Mutating a nanobody against a Panacea domain protein

Target, an antitoxin SocA-like Panacea domain-containing protein from Thermoprotei (possibly one domain of it): MRDPCVVWFIAYKLNPNVSLNRLEDRLLLQKIGYMVQEILGYNLGYKFSWYSYGPYSRTLSRDLHAYETACIARGNMLDDRSLSQLVDRFTSIYVKAQSLCKDEPMARTLEIIASIHMLAKNTYPPSTDPVADLLRIKPYIRRTCAEEIERMLIEEGIIDRLGSDQVK

Starting nanobody: QVKLEESGGGLVQAGGSLRLSCAASGSTSRIRSMGWFRQAPGKEREFVADITLRSGRTYYADSVKGRFTIYRDNYKNTVYLQMNSLKPEDTAVYYCNARVRGSYYSYWGQGTQVTVSS

A model of the two together, with the target as the first chain:
């Protein structure tokens, strides 16, 4: 069962002016969806693939457009403890990452989080150096931001460092 | 099971200081980070500060950065929030939060009231 309204709900809490008319916001919505499902383990019912802008789901894009009005109306009336816990956890990860990348906009920070996670966990074969791979594809990303976010994700137990396995 | 016990809340005049404490007990070996959220009446709960227990790295919401300091005592599984230069907008119930690996769920304390009078 697909659940695009969770993505709209989180997006509006972060930025009430989010709009499908702007490419940056459409990409932001995709990164929110990826983080909720793949990092936080809340099943939204989407499949994400690596596209030129990182993790992306075409089905999520269609549902975000089709259900925008209904999701905004529903989100204003939601009283769900699971959703409250999800938002708290999402915000915690985002605020931590933002503190490590102080001069970057929210969209860039979420892009780095989602991209590093997908390269480490959801590509085949998994990357042994997700930061290096990310910088090769997207050289505009600051190396220090990507490294600090990767370290935070490892410390949080969100990703594992593949090259550090002691069994050889 | 993890239990969180908060203490240190109270009434203080603007510009004053308080120190909150949160002691974790039970199955604490799986806790990766501990921190604080707060909720003012009629508002949604918001992130305040967090500390990664193993590394000691700290994180702060912009609204408290420079005024609040989080630190840990790993021998007792206790974290502290030193709150300086308190403002009336800091008035809220402060909740201790402990996060374990692999879930968006976490453990919460009962909350401790902080009231800052002008």
């Amino acid at each position: 069962m697909r659940d695009p309204c969770v993505v709209w709900f989180i997006a509006y809490k972060l930025n009430p002016n989010v709009s499908l008319n702007r490419l940056e916001d459409r990409l932001l919505l995709q990164k929110i969806g990826y983080m909720v499902q793949e990092i936080l383990g809340y099943n939204l019912g989407y499949k994400f693939s690596w596209y030129s802008y990182g993790p992306y789901s075409r089905t999520l894009s269609r549902d975000l457009h089709a259900y925008e009005t209904a999701c905004i109306a529903r989100g204003n009336m939601l009283d769900d403890r699971s959703l409250s816990q999800l938002v708290d956890r999402f915000t915690s990860i985002y605020v931590k990452a933002q503190s490590l990348c102080k001069d970057e906009p929210m969209a860039r920070t979420l892009e780095i989080i989602a991209s590093i996670h997908m390269l480490a966990k959801n590509t085949y074969p998994p990357s042994t150096d997700p930061v290096a791979d990310l910088l090769r594809i997207k050289p505009y990303i600051r190396r220090t931001c990507a490294e600090e976010i990767e370290r935070m994700l490892i410390e949080e137990g969100i990703i594992d460092r593949l090259g550090s396995d002691q069994v050889k | 099971q993890v239990k969180l016990e908060e203490s240190g809340g109270g009434l203080v005049q603007a510009g004053g200081s308080l120190r909150l404490s949160c002691a974790a007990s039970g199955s604490t070996s799986r806790i990766r980070s501990m921190g604080w959220f707060r909720q003012a009446p009629g508002k949604e709960r918001e992130f305040v500060a967090d500390i990664t227990l193993r590394s000691g790295r700290t994180y702060y919401a912009d609204s408290v950065k420079g005024r609040f300091t989080i630190y840990r005592d790993n021998y007792k599984n206790t974290v502290y929030l030193q709150m300086n230069s308190l403002k009336p907008e800091d008035t809220a119930v402060y909740y201790c939060n402990a996060r374990v690996r692999g879930s968006y769920y976490s453990y919460w304390g009962q909350g401790t009231q902080v009231t800052v009078s002008s």

The site was largely helical. One stretch of the target presented Q85, D88, R89, S92 and K96, another carried the acidic E148, E155 and E156, and L40, Y42 and L86 offered nonpolar surface. Residues are numbered sequentially along each chain, without an antibody scheme. All structures and effects on binding were computed rather than measured, so they may be mistaken. Each mutant was built on the template, the best design so far.

The first mutation, Y104D, replaced a CDR3 tyrosine that rested against target L40, Y42, Q85, L86 and R89. It was strongly disfavored by the calculation. No reliable pose emerged, but a short, charged aspartate probably made a poor substitute for a ring covering nonpolar surface.

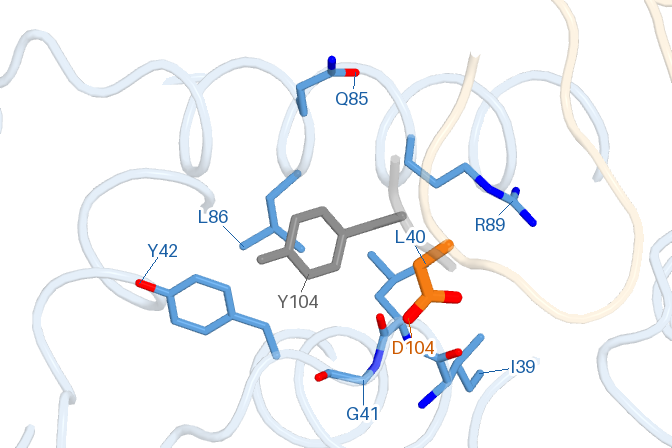
Y104D overlaid on the template's pose near target L40, Y42 and L86, with the old side chain gray, the new one orange and target residues blue. Each close-up shows one of several predicted models, with close polar atoms joined by dashes; some don't hold up in repeat predictions, and the text doesn't count them.

R101L exchanged a CDR3 arginine, salt-bridged to target D160, for leucine. The calculation disfavored this mutant and left its placement uncertain. Losing a positive charge beside an acidic part of the target was a plausible cause.

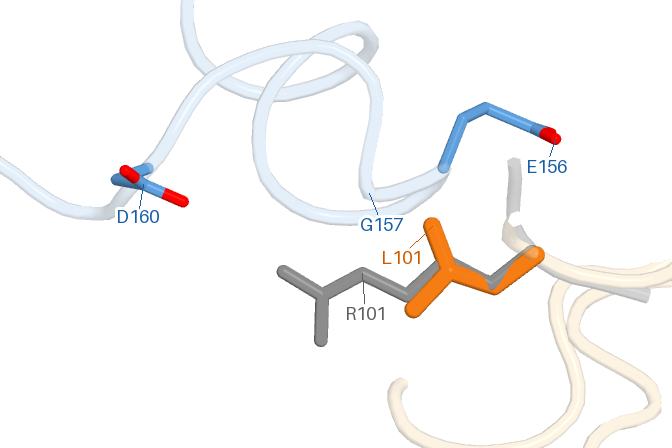
R101L beside target E156, G157 and D160.

Y104G put glycine in place of the tyrosine lying on target L40, Y42 and L86. This was heavily disfavored, with no dependable model of the complex. Since glycine added no charge, loss of the ring's packing was the simplest explanation for both mutants at this position.

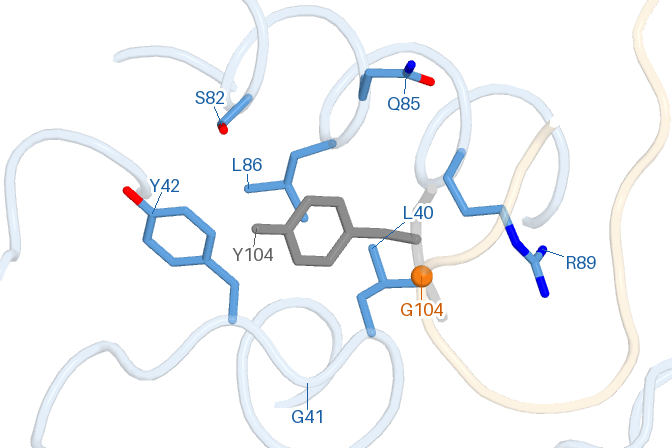
Y104G overlaid on the template's pose, with target L40, Y42, Q85, L86 and R89.

Next came R99W in CDR3. The arginine formed a salt bridge and a backbone hydrogen bond with target E156, while lying against R89 and near K96, both positive like itself. The mutant was strongly favored by the calculation and became the template. Tryptophan gave up the E156 contacts and leaned on target R89. It probably relieved charge repulsion while offering a broad aromatic face, a good partner for arginine.

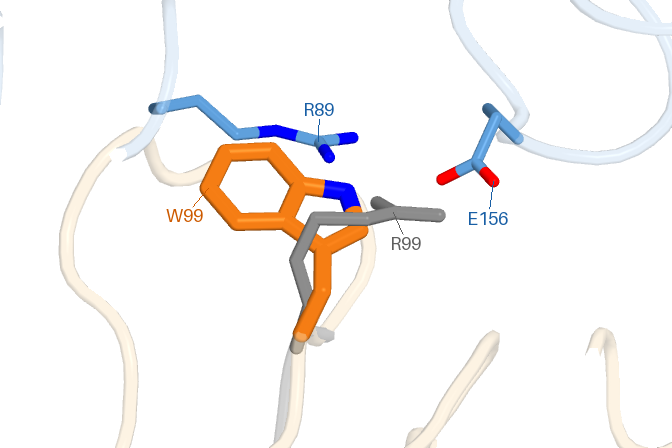
R99W with target R89 and E156.

On the template carrying W99, T52R lengthened a CDR2 threonine that grazed target E155 and E156. The calculation disfavored it by a wide margin and could not settle on a pose. Although arginine complemented those acids in charge, there may have been too little room for it.

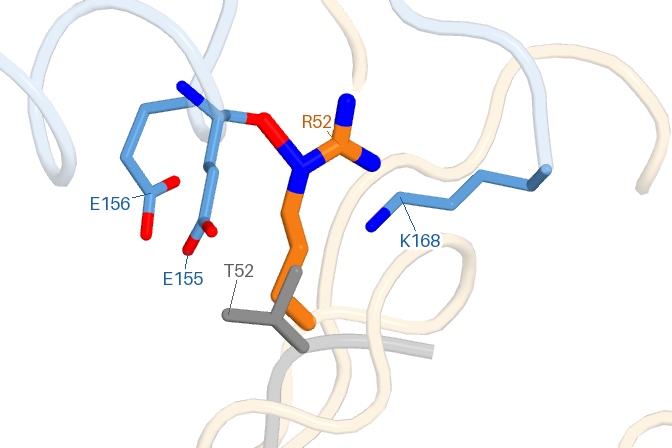
T52R near target E155, E156 and K168.

S106D altered a CDR3 serine that shared a backbone hydrogen bond with target Q85. It was sharply disfavored, and its contacts could not be assigned. Aspartate could in principle keep a backbone bond, so its charge or extra bulk may have disturbed the loop.

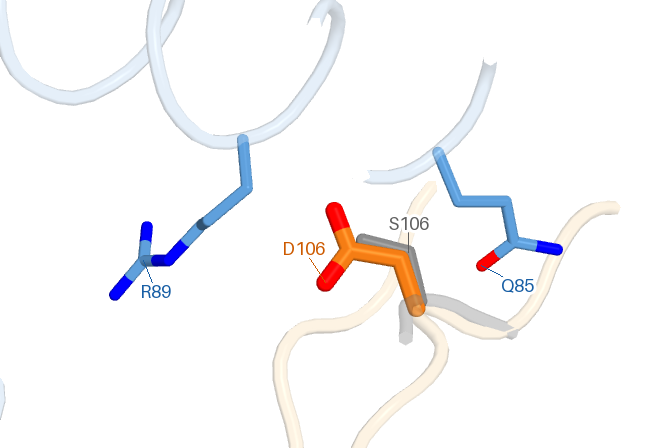
S106D overlaid on the template's pose, beside target Q85 and R89.

R101K substituted lysine for the arginine touching target G157 and pairing with D160. The calculation was essentially indifferent, and the template kept R101. Lysine only brushed G157 and made no salt bridge. Elsewhere, binder W99 gained contact with target S92, and binder Y105 lost its hydrogen bond to target S82. Together with the leucine result, this suggested that positive charge mattered more here than a particular ion pair.

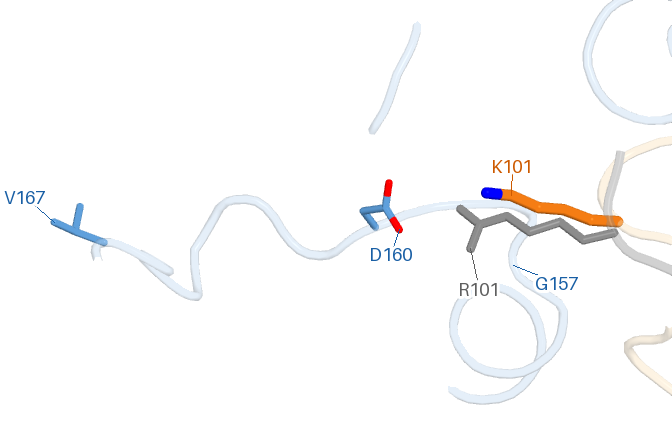
R101K with target G157, D160 and V167.

In CDR2, D50W replaced an aspartate that formed a salt bridge with target K96 and sat near the similarly charged E156. This mutant was strongly disfavored and gave no trustworthy pose. Any relief of repulsion was probably outweighed by losing the lysine pairing and inserting a bulky ring.

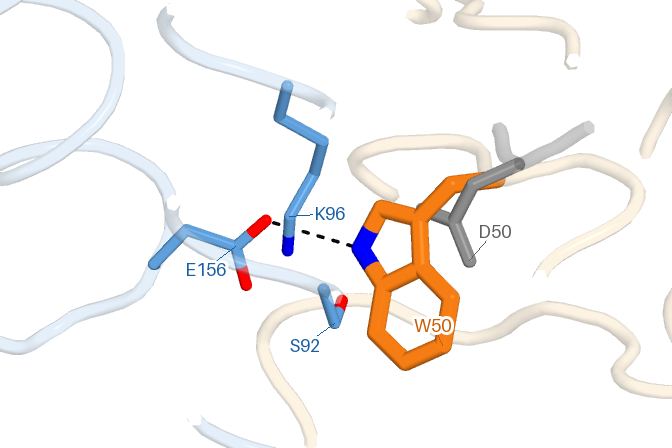
D50W among target S92, K96 and E156.

S33Y enlarged a CDR1 serine that lightly touched target K96 and E156. The calculation disfavored it heavily. The binding geometry was unresolved, but tyrosine may have crowded K96 and its partner, binder D50.

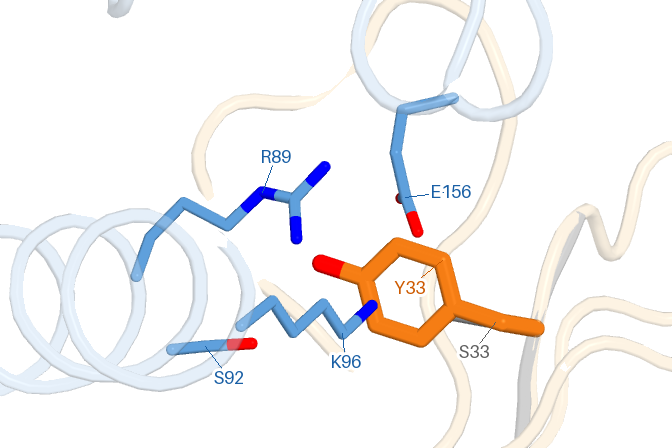
S33Y overlaid on the template's pose, with target R89, S92, K96 and E156.

Y59H changed the CDR2 tyrosine lying across target K96, L100 and M152. It was greatly disfavored, and the nanobody could not be placed with confidence. Histidine's smaller, more polar ring probably covered the leucine, the methionine and the lysine's hydrocarbon stem less well.

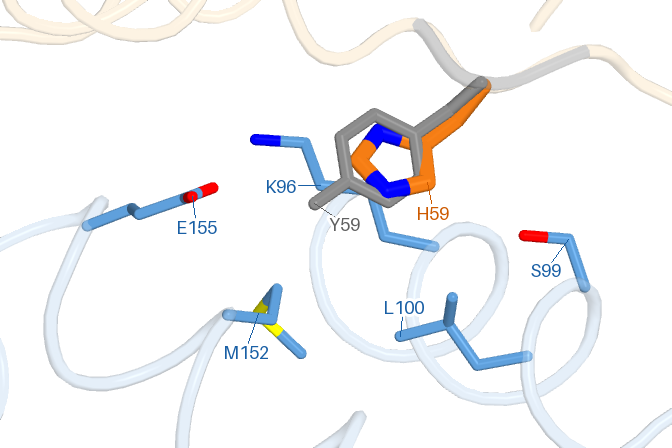
Y59H against target K96, L100 and M152.

R57Y replaced a CDR2 arginine that bridged to target E148 and E155 while resting against L100 and the positively charged R151. The calculation strongly disfavored the swap and produced no firm pose. As at position 99, a ring replaced an arginine beside a target arginine, but here the lost salt bridges apparently counted for more than the repulsion removed.

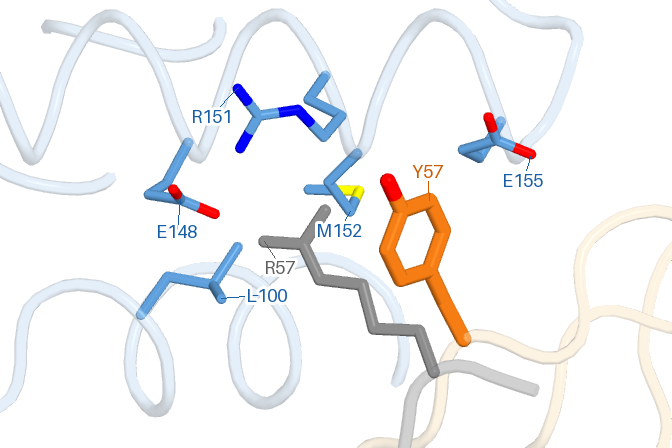
R57Y with target L100, E148, R151 and E155.

R57N put a small polar amide in place of that same partner of target E148 and E155. It too was heavily disfavored, with its contacts uncertain. Neither replacement carried a positive charge, which pointed to the pairing with the glutamates as the arginine's main contribution.

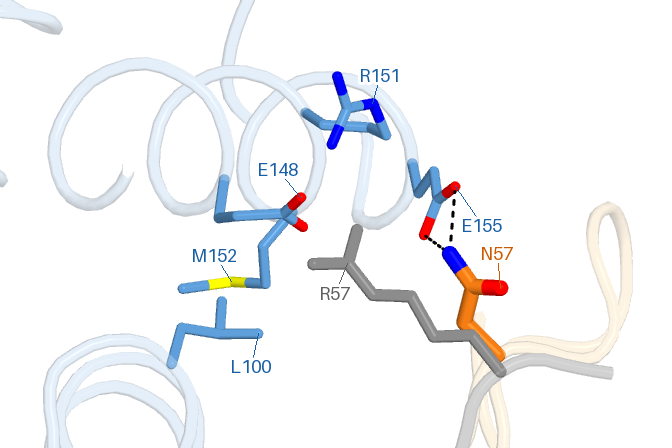
R57N near target E148, R151 and E155.

Y59I traded the ring on target K96, L100 and M152 for a branched aliphatic side chain. The mutant was strongly disfavored and lacked a convincing pose. Read alongside histidine, it suggested that neither a ring nor hydrophobicity alone sufficed, and that tyrosine's reach and breadth mattered.

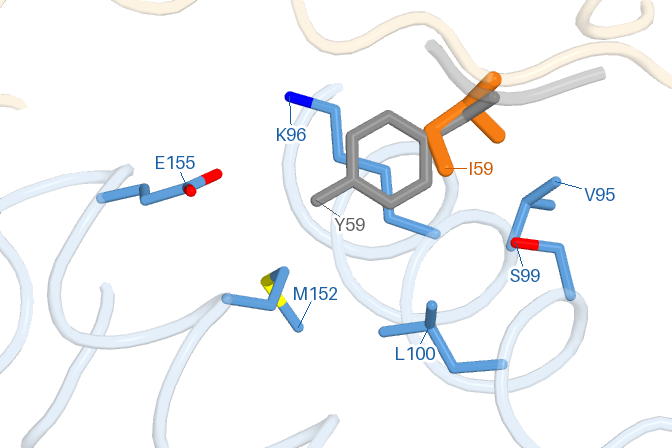
Y59I beside target V95, K96, L100 and M152.

Y105I changed a CDR3 tyrosine that hydrogen-bonded to target S82 and lay against Q85. The calculation favored it, and I105 joined W99 in the template. Isoleucine merely skimmed Q85 and lost the hydrogen bond, so its contacts did not explain the gain.

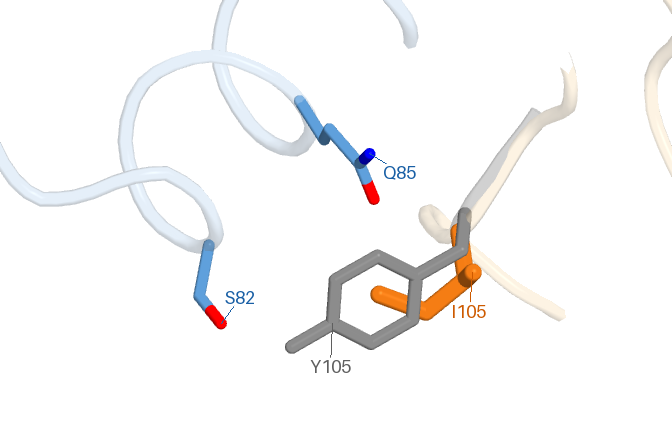
Y105I with target S82 and Q85.

S106R replaced a serine that, in this template, made only glancing contact with target Q85. It was disfavored by a large margin, and no clear pose was found. With both charges now disfavored here, a small neutral residue seemed to suit the loop.

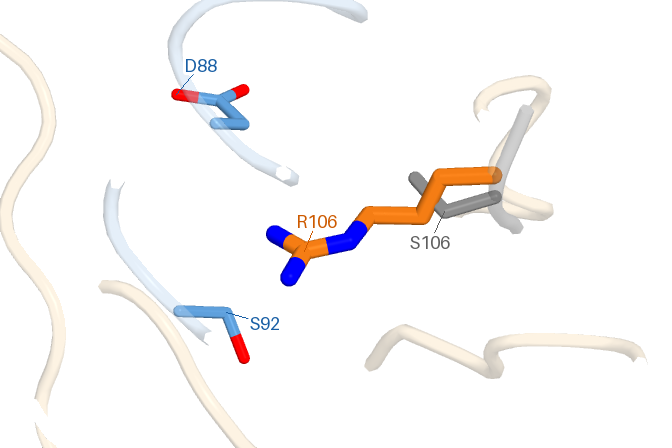
S106R near target D88 and S92.

S33I removed the hydroxyl of the CDR1 serine, which now hydrogen-bonded to target K96. The mutation was strongly disfavored by the calculation. Isoleucine lay against target E156, and the bond to K96 was gone. Like tyrosine, it probably brought too much nonpolar bulk between charged residues.

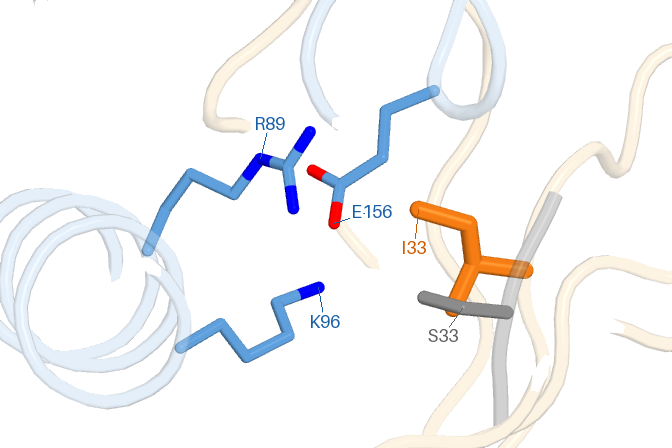
S33I among target R89, K96 and E156.

The best design overall carried R99W and Y105I. It was strongly favored over the starting nanobody, and its interface was predicted with moderate confidence.

Final nanobody: QVKLEESGGGLVQAGGSLRLSCAASGSTSRIRSMGWFRQAPGKEREFVADITLRSGRTYYADSVKGRFTIYRDNYKNTVYLQMNSLKPEDTAVYYCNAWVRGSYISYWGQGTQVTVSS

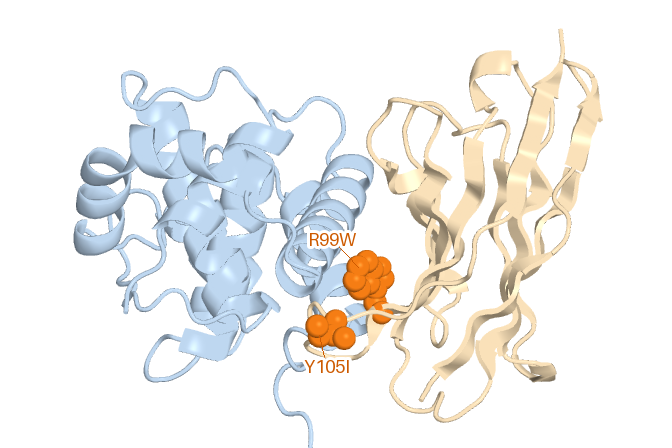
The whole final complex, with the target pale blue, the binder pale orange and the R99W and Y105I side chains as orange spheres.

Against this target, the predictions favored aromatic side chains at three binder positions: W99 against target D88, R89 and S92, Y104 over target L40, Y42 and L86, and Y59 across target K96, L100 and M152. They also favored matched charges, with binder D50 pairing with target K96 and binder R57 with target E148 and E155. The framework added salt bridges from E44 to target K13 and from R45 to target D88, though these were never varied.

Elsewhere on the binder, the calculation preferred arginine or lysine at 101, isoleucine over tyrosine at 105, and small polar residues at 33, 52 and 106. It argued against enlarging those small residues, replacing the tyrosines at 59 and 104, removing the charges at 50 and 57, or keeping an arginine at 99 beside target R89 and K96.